The binder covers a surface of large ribosomal subunit protein bL21 made of short strands and the loops between them, where threonines lie among acidic side chains. The binder is a nanobody, a single antibody domain with three variable loops (CDR1, CDR2 and CDR3) on a framework.

Target sequence: MYAIIKTGGKQIKVEEGQTVYIEKLAAEAGETVTFEDVLFVGGDNVKVGNPTVEGATVTAKVEKQGRAKKITVFRYKPKKNVHKKQGHRQPYTKVTIEKINA

Starting nanobody: QVQLQESGGGLVQAGGSLRLSCAASGNISNVYSMGWYRQAPGKEREFVAGIDRYGTINYADSVKGRFTISRDNAKNTVYLQMNSLKPEDTAVYYCAVSIRYSGGSGNLERYWGQGTQVTVSS

All structures and outcomes here are computed predictions, and none has been measured. Residues are numbered sequentially along each chain, without an antibody numbering scheme.

In the starting model, the nanobody's framework residues Tyr37, Arg45 and Phe47 meet the target around Glu28, Gly30 and Glu31. CDR1 and CDR2 lie along target Thr32, Thr34 and Glu36, while CDR3 reaches acidic groups with its arginines. Each variant is compared with its parent, the best design so far.

Q: What does Y32F+Y54L+G106S, with an edit in each CDR, do?

A: It is predicted to impair binding. In the parent, binder Tyr32 rests on target Thr34 and hydrogen-bonds to its backbone, while binder Tyr54 lies against Thr34 and Glu36 and hydrogen-bonds to the latter. Binder Gly106 only grazes target Leu25. Losing the tyrosine hydroxyls may be the cost, but the variant cannot be placed reliably and the edits cannot be separated.

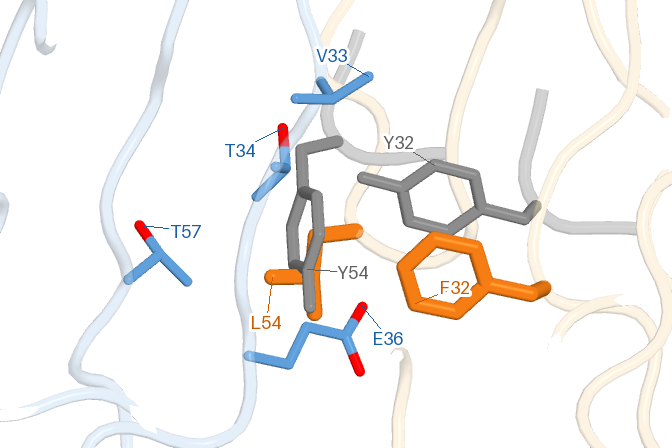
Y54L and Y32F near target Val33, Thr34, Glu36 and Thr57, with old side chains in gray, new ones in orange and target residues in blue. Dashes in these pictures mark polar contacts in a single prediction; only those that persist from model to model count as bonds in the text.

Q: How does N58T in CDR2 fare?

A: Predicted binding is about unchanged, and the parent stays. Binder Asn58 sits against target Glu31 and Thr32, hydrogen-bonding to Thr32 and the backbone of Gly30. Threonine is also small and polar, so it may be a passable substitute, though its contacts are uncertain.

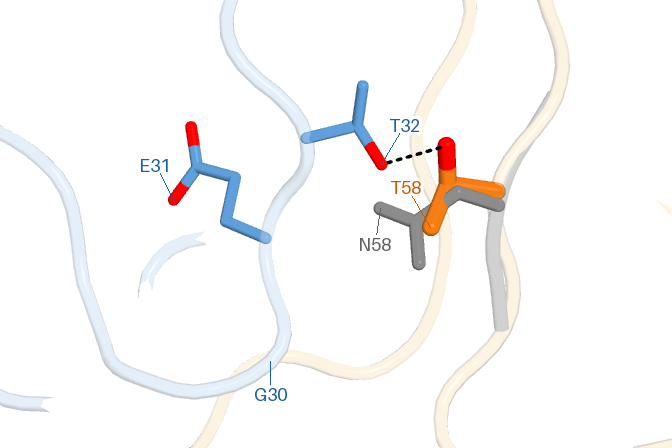
N58T beside target Gly30, Glu31 and Thr32.

Q: What about S98G, at the base of CDR3?

A: This edit is predicted to impair binding. Binder Ser98 merely brushes target Ala26, and the variant has no dependable model, so contacts do not explain the result. Glycine might make the loop too flexible.

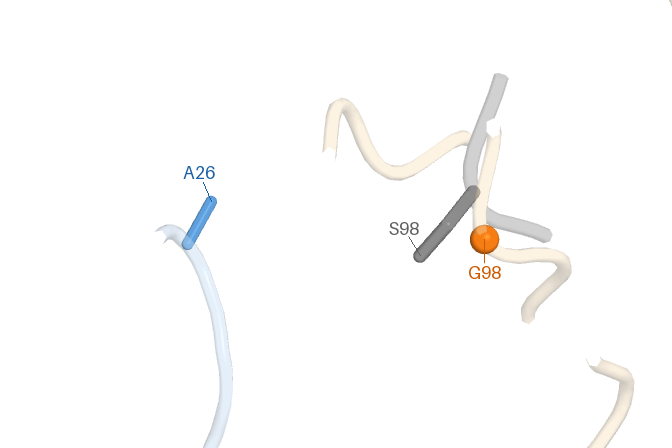
S98G near target Ala26.

Q: What follows from G106D+R110K in CDR3?

A: The pair is predicted to impair binding. Binder Arg110 forms a salt bridge with target Glu31 and a hydrogen bond to the backbone of Ala26, whereas binder Gly106 hardly meets the target. Lysine keeps the charge but lacks arginine's broad, flat hydrogen-bonding group. With the variant's placement uncertain, either edit could be responsible.

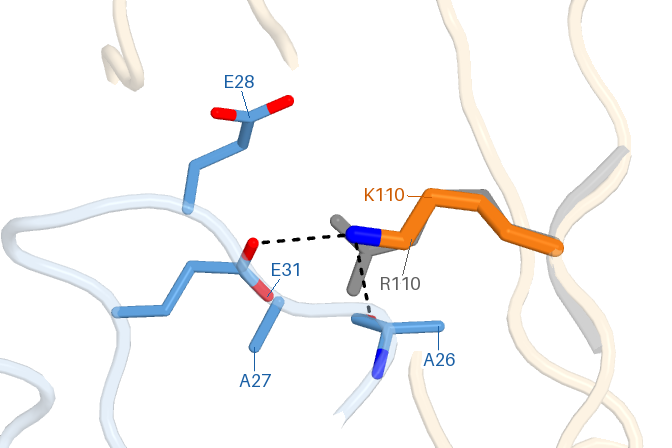
R110K with target Ala26, Ala27, Glu28 and Glu31.

Q: What happens when D52K reverses a charge in CDR2?

A: The reversal is predicted to impair binding. Binder Asp52 hydrogen-bonds to target Thr34, and no clear arrangement emerges for lysine. A positive charge might seem suited to an acidic surface, but this spot probably prefers a short hydrogen-bond acceptor.

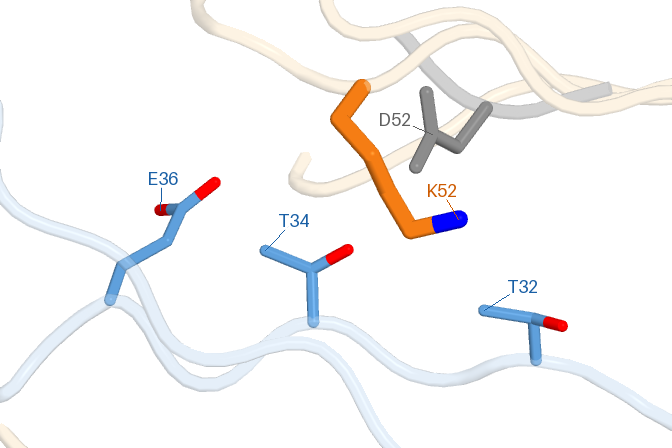
D52K near target Thr32, Thr34 and Glu36.

Q: How does T56L+S105Y, in CDR2 and CDR3, compare?

A: It is predicted to improve binding and becomes the parent. Binder Ser105 only skimmed target Asp37, whereas Tyr105 lies against both Lys6 and Asp37. Binder Leu56 lightly meets target Thr32, Thr34 and Thr59, where threonine had no lasting contact.

Elsewhere, binder Tyr32 gains contact with target Glu36, and binder Arg100 gains a salt bridge to target Asp37. The new ring plausibly fills space that serine left open, although neither edit is tested alone.

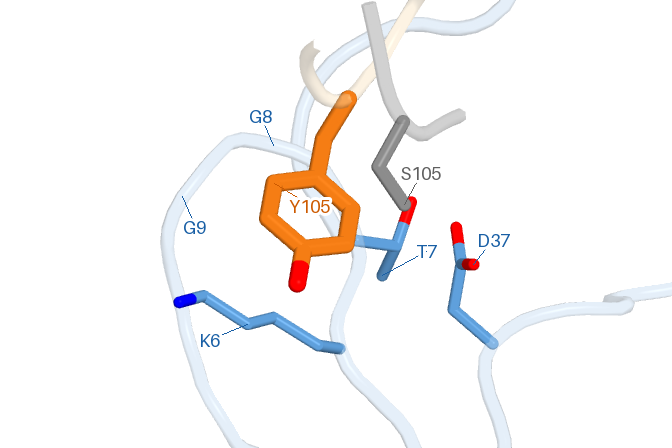
S105Y with target Lys6, Thr7, Gly8, Gly9 and Asp37.

Q: What does D52Q+Y54H+R110I do to this parent?

A: It is predicted to impair binding greatly. The edits alter the binder's hydrogen-bond partners for target Thr34 and Glu36, and isoleucine cannot replace the salt bridge to target Glu31. The variant finds no convincing position, perhaps because so much polar pairing changes at once.

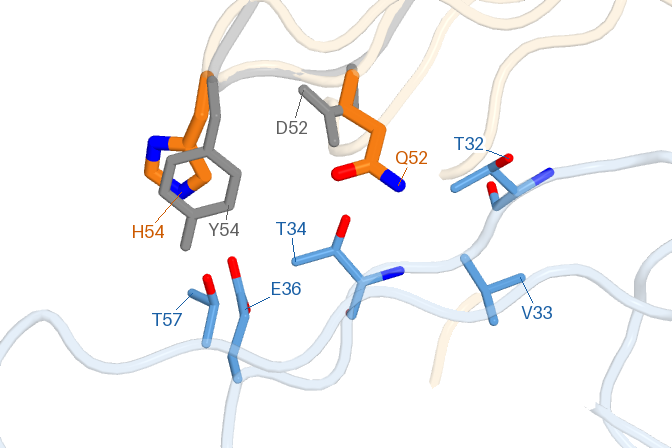
Y54H and D52Q, laid onto the earlier design's pose, near target Thr32, Thr34, Glu36 and Thr57.

Q: And R110K by itself?

A: Alone, it is predicted to impair binding sharply. Binder Arg110 pairs with target Glu31 in the parent, while the lysine variant cannot be positioned with confidence. Since both side chains are positive, arginine's reach or shape seems to matter as well as its charge.

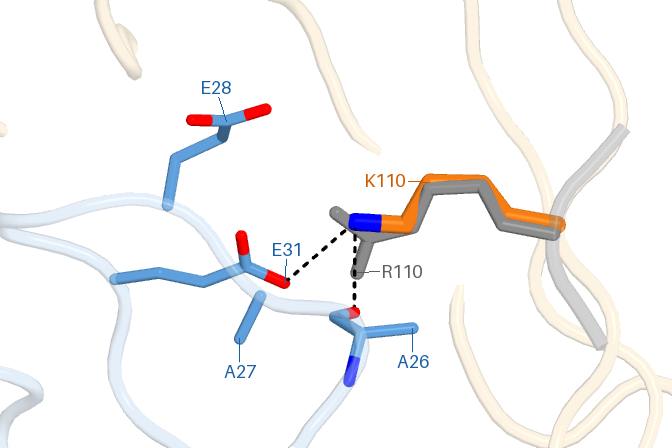
R110K beside target Ala26, Ala27, Glu28 and Glu31.

Q: Where does Y32N+D52I+R110A lead?

A: This combination is predicted to impair binding severely. It removes the binder ring that covers target Thr34 and Glu36, the carboxylate that hydrogen-bonds to Thr34, and the charge facing Glu31. The new contacts are unresolved, and any of these losses could contribute.

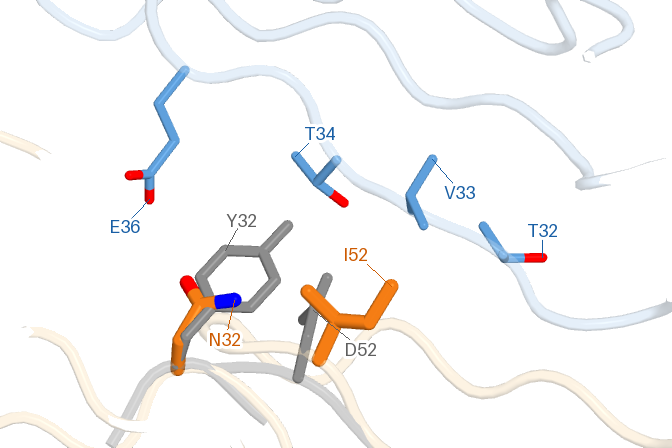
Y32N and D52I, overlaid on the earlier design's pose, with target Thr32, Val33, Thr34 and Glu36.

Q: What is the effect of R53K+L56V+R110K?

A: Together they are predicted to impair binding by a wide margin. In the parent, binder Arg53 and Arg110 form salt bridges with target Glu36 and Glu31 respectively, and binder Leu56 makes only glancing contact. The variant yields no trustworthy complex. R110K was already very costly alone, so this says little about the other edits.

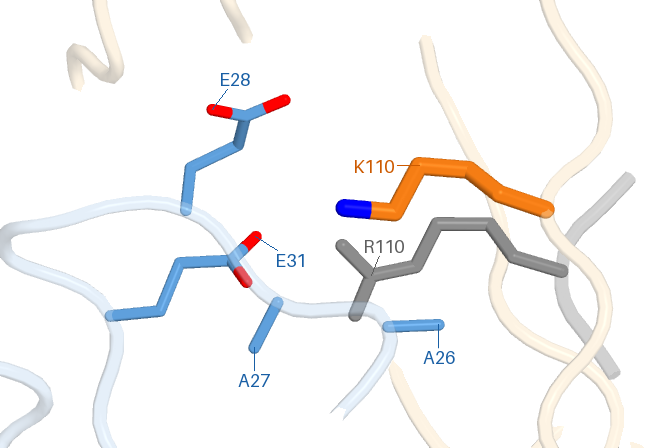
R110K near target Ala26, Ala27, Glu28 and Glu31.

Q: How about enlarging side chains with N58Q+Y105W?

A: The variant is predicted to impair binding heavily. Binder Asn58 hydrogen-bonds to target Thr32 and the Gly30 backbone, and binder Tyr105 rests on target Lys6 and Asp37. A longer amide or a bulkier ring may no longer fit, but there is no reliable structure to tell which.

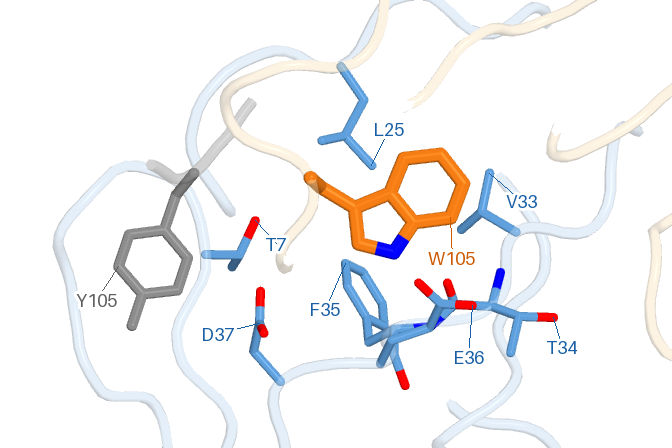
Y105W, laid onto the earlier design's pose, with target Thr7, Leu25 and Val33 through Asp37.

Q: What comes of R53G in CDR2?

A: It is predicted to impair binding strongly. Glycine has no side chain to continue the salt bridge from binder Arg53 to target Glu36, and the variant's position is in doubt. The lost charge pair is a likely cause, possibly along with a looser loop.

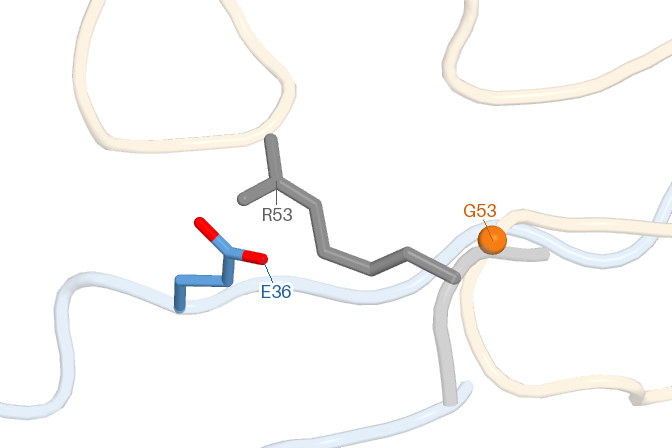
R53G beside target Glu36.

Q: What does L108Y in CDR3 change?

A: It is predicted to improve binding greatly and is carried forward. Binder Leu108 had no consistent contact with the target, but Tyr108 hydrogen-bonds to target Glu36. The gain belongs to this edit alone, and it probably arises because the ring holds a hydroxyl within reach of the carboxylate, to which leucine can offer no hydrogen bond.

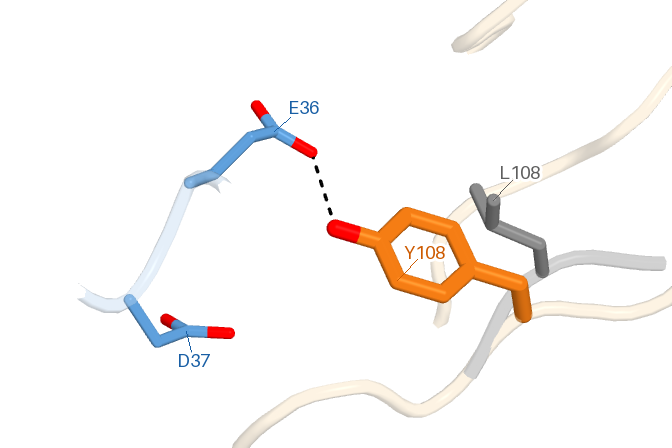
L108Y with target Glu36 and Asp37.

Q: How does R110K behave with binder Tyr108 in place?

A: Again it is predicted to impair binding sharply. This time the lysine is modelled with the same contacts as arginine: it lies against target Ala26, hydrogen-bonds to that backbone and pairs with Glu31. The contacts therefore do not explain the loss, which may lie in finer geometry.

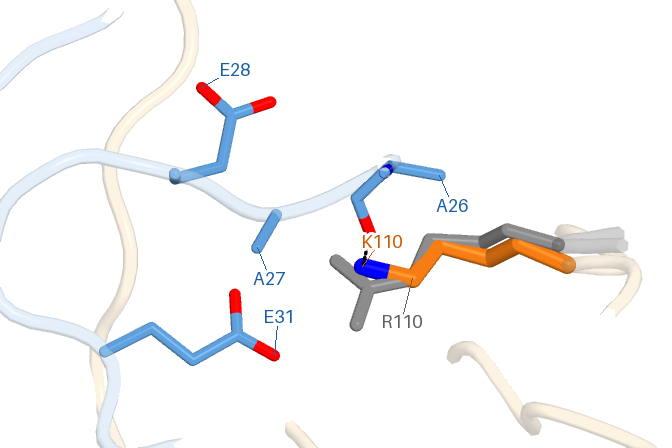
R110K alongside target Ala26, Ala27, Glu28 and Glu31.

Q: What about N58L in CDR2?

A: Leucine here is predicted to impair binding severely. Binder Asn58 sits on target Thr32 and hydrogen-bonds to its side chain and backbone, while the variant has no settled placement. Leucine is similar in size but nonpolar. Given that threonine was tolerated earlier, the position appears to need a small polar group.

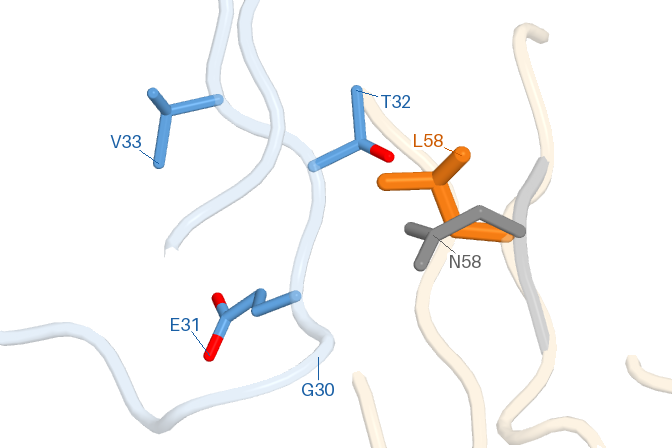
N58L, overlaid on the earlier design's pose, near target Gly30, Glu31, Thr32 and Val33.

Q: How does Y105L+R110L in CDR3 turn out?

A: It is predicted to impair binding greatly. The binder gives up a ring lying against target Lys6, Asp37 and Thr52, along with the arginine that engages target Ala26 and Glu31. Where the leucines would sit is unclear. Losing Arg110 could be enough, so the cost of Y105L remains unknown.

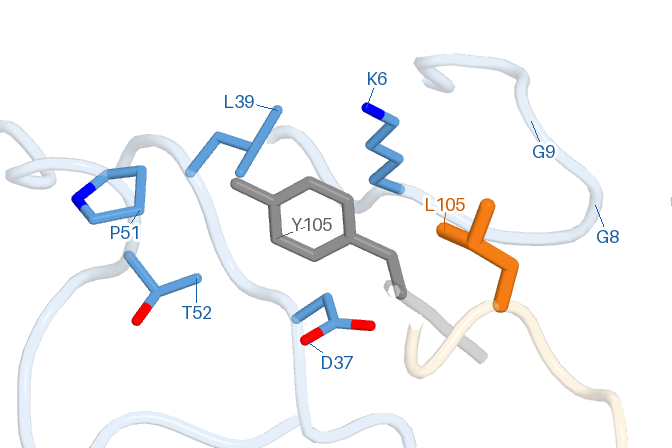
Y105L among target Lys6, Asp37, Leu39, Pro51 and Thr52.

Q: What does S98T+G104R+G106D do in the same loop?

A: The set is predicted to improve binding and becomes the parent. Binder positions 98 and 104 have no stable target contact before or after. Binder Asp106 keeps the hydrogen bond that glycine's backbone made to target Asp37, and adds contact with Thr7 and a hydrogen bond to the Gly8 backbone.

Those additions may outweigh two drawbacks: Asp106 brings a negative charge close to target Asp37, and binder Arg110 no longer rests against target Ala26. Still, G106D cannot take sole credit, since the other edits may shape the loop. Its earlier poor showing may reflect the accompanying R110K.

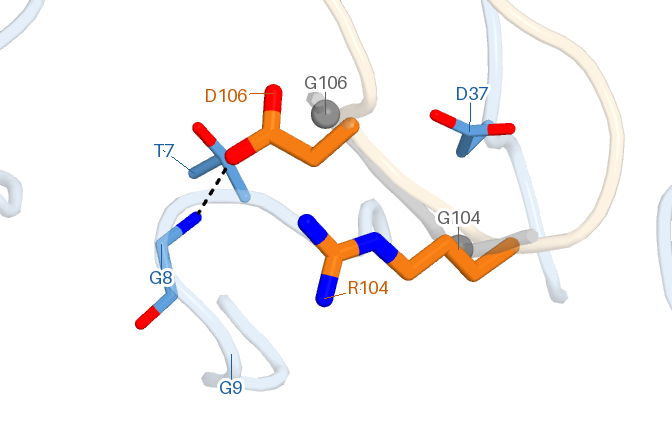
G106D and G104R near target Thr7, Gly8, Gly9 and Asp37.

Q: What is the result of Y32W+D106E+Y108F?

A: These edits are predicted to impair binding heavily. Phenylalanine lacks the hydroxyl that binder Tyr108 offers target Glu36, glutamate may overshoot the target's Gly8 backbone, and tryptophan changes the ring lying over target Thr34 and Glu36. Each is a plausible cause, but the complex is too uncertain to choose among them.

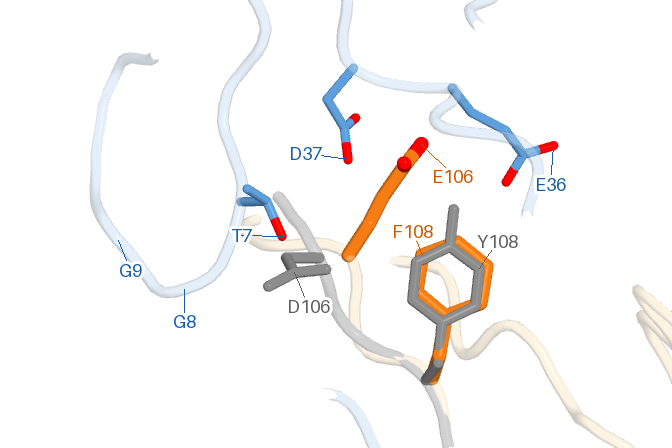
D106E and Y108F, laid onto the earlier design's pose, with target Thr7, Gly8, Gly9, Glu36 and Asp37.

The best design overall carries T56L+S98T+G104R+S105Y+G106D+L108Y. It is predicted to bind far better than the starting nanobody, and its interface is modelled with confidence.

Final nanobody: QVQLQESGGGLVQAGGSLRLSCAASGNISNVYSMGWYRQAPGKEREFVAGIDRYGLINYADSVKGRFTISRDNAKNTVYLQMNSLKPEDTAVYYCAVTIRYSGRYDNYERYWGQGTQVTVSS

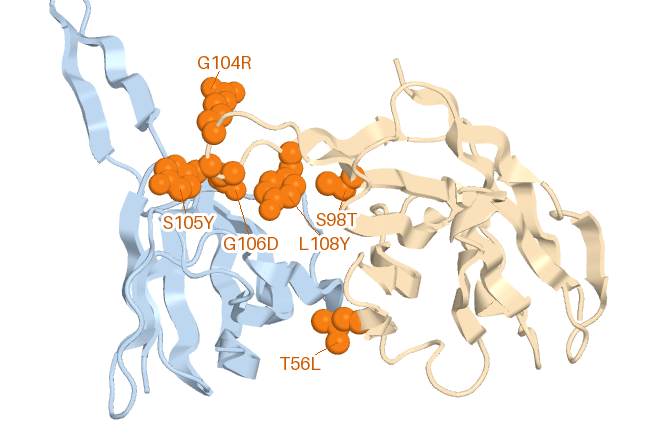
The whole final complex, with the target in pale blue, the binder in pale orange and the side chains that differ from the start as orange spheres.

For this target, the predictions favor a binder that meets acidic side chains with arginines and tyrosine hydroxyls. Target Glu36 is the hub, forming salt bridges with binder Arg53 and Arg100 and hydrogen bonds with binder Tyr54 and Tyr108. Target Glu31 pairs with binder Arg110 and Tyr37, and target Glu28 with binder Arg45. Single edits give the clearest support to Arg53, Tyr108 and Arg110, while Arg100 and the framework contacts remain untested.

Along target Thr32 and Thr34, the models favor short polar side chains at binder positions 52 and 58, with Tyr32 alongside. Near target Lys6, Gly8 and Asp37, they favor binder Tyr105 and Asp106, though each arrived with other edits.

The changes to avoid are lysine at binder position 52, leucine at 58, glycine at 53 or 98, and replacement of Arg110, even by lysine. The predicted gains come from keeping the existing polar network and giving loop positions with little side-chain contact a way to reach the target.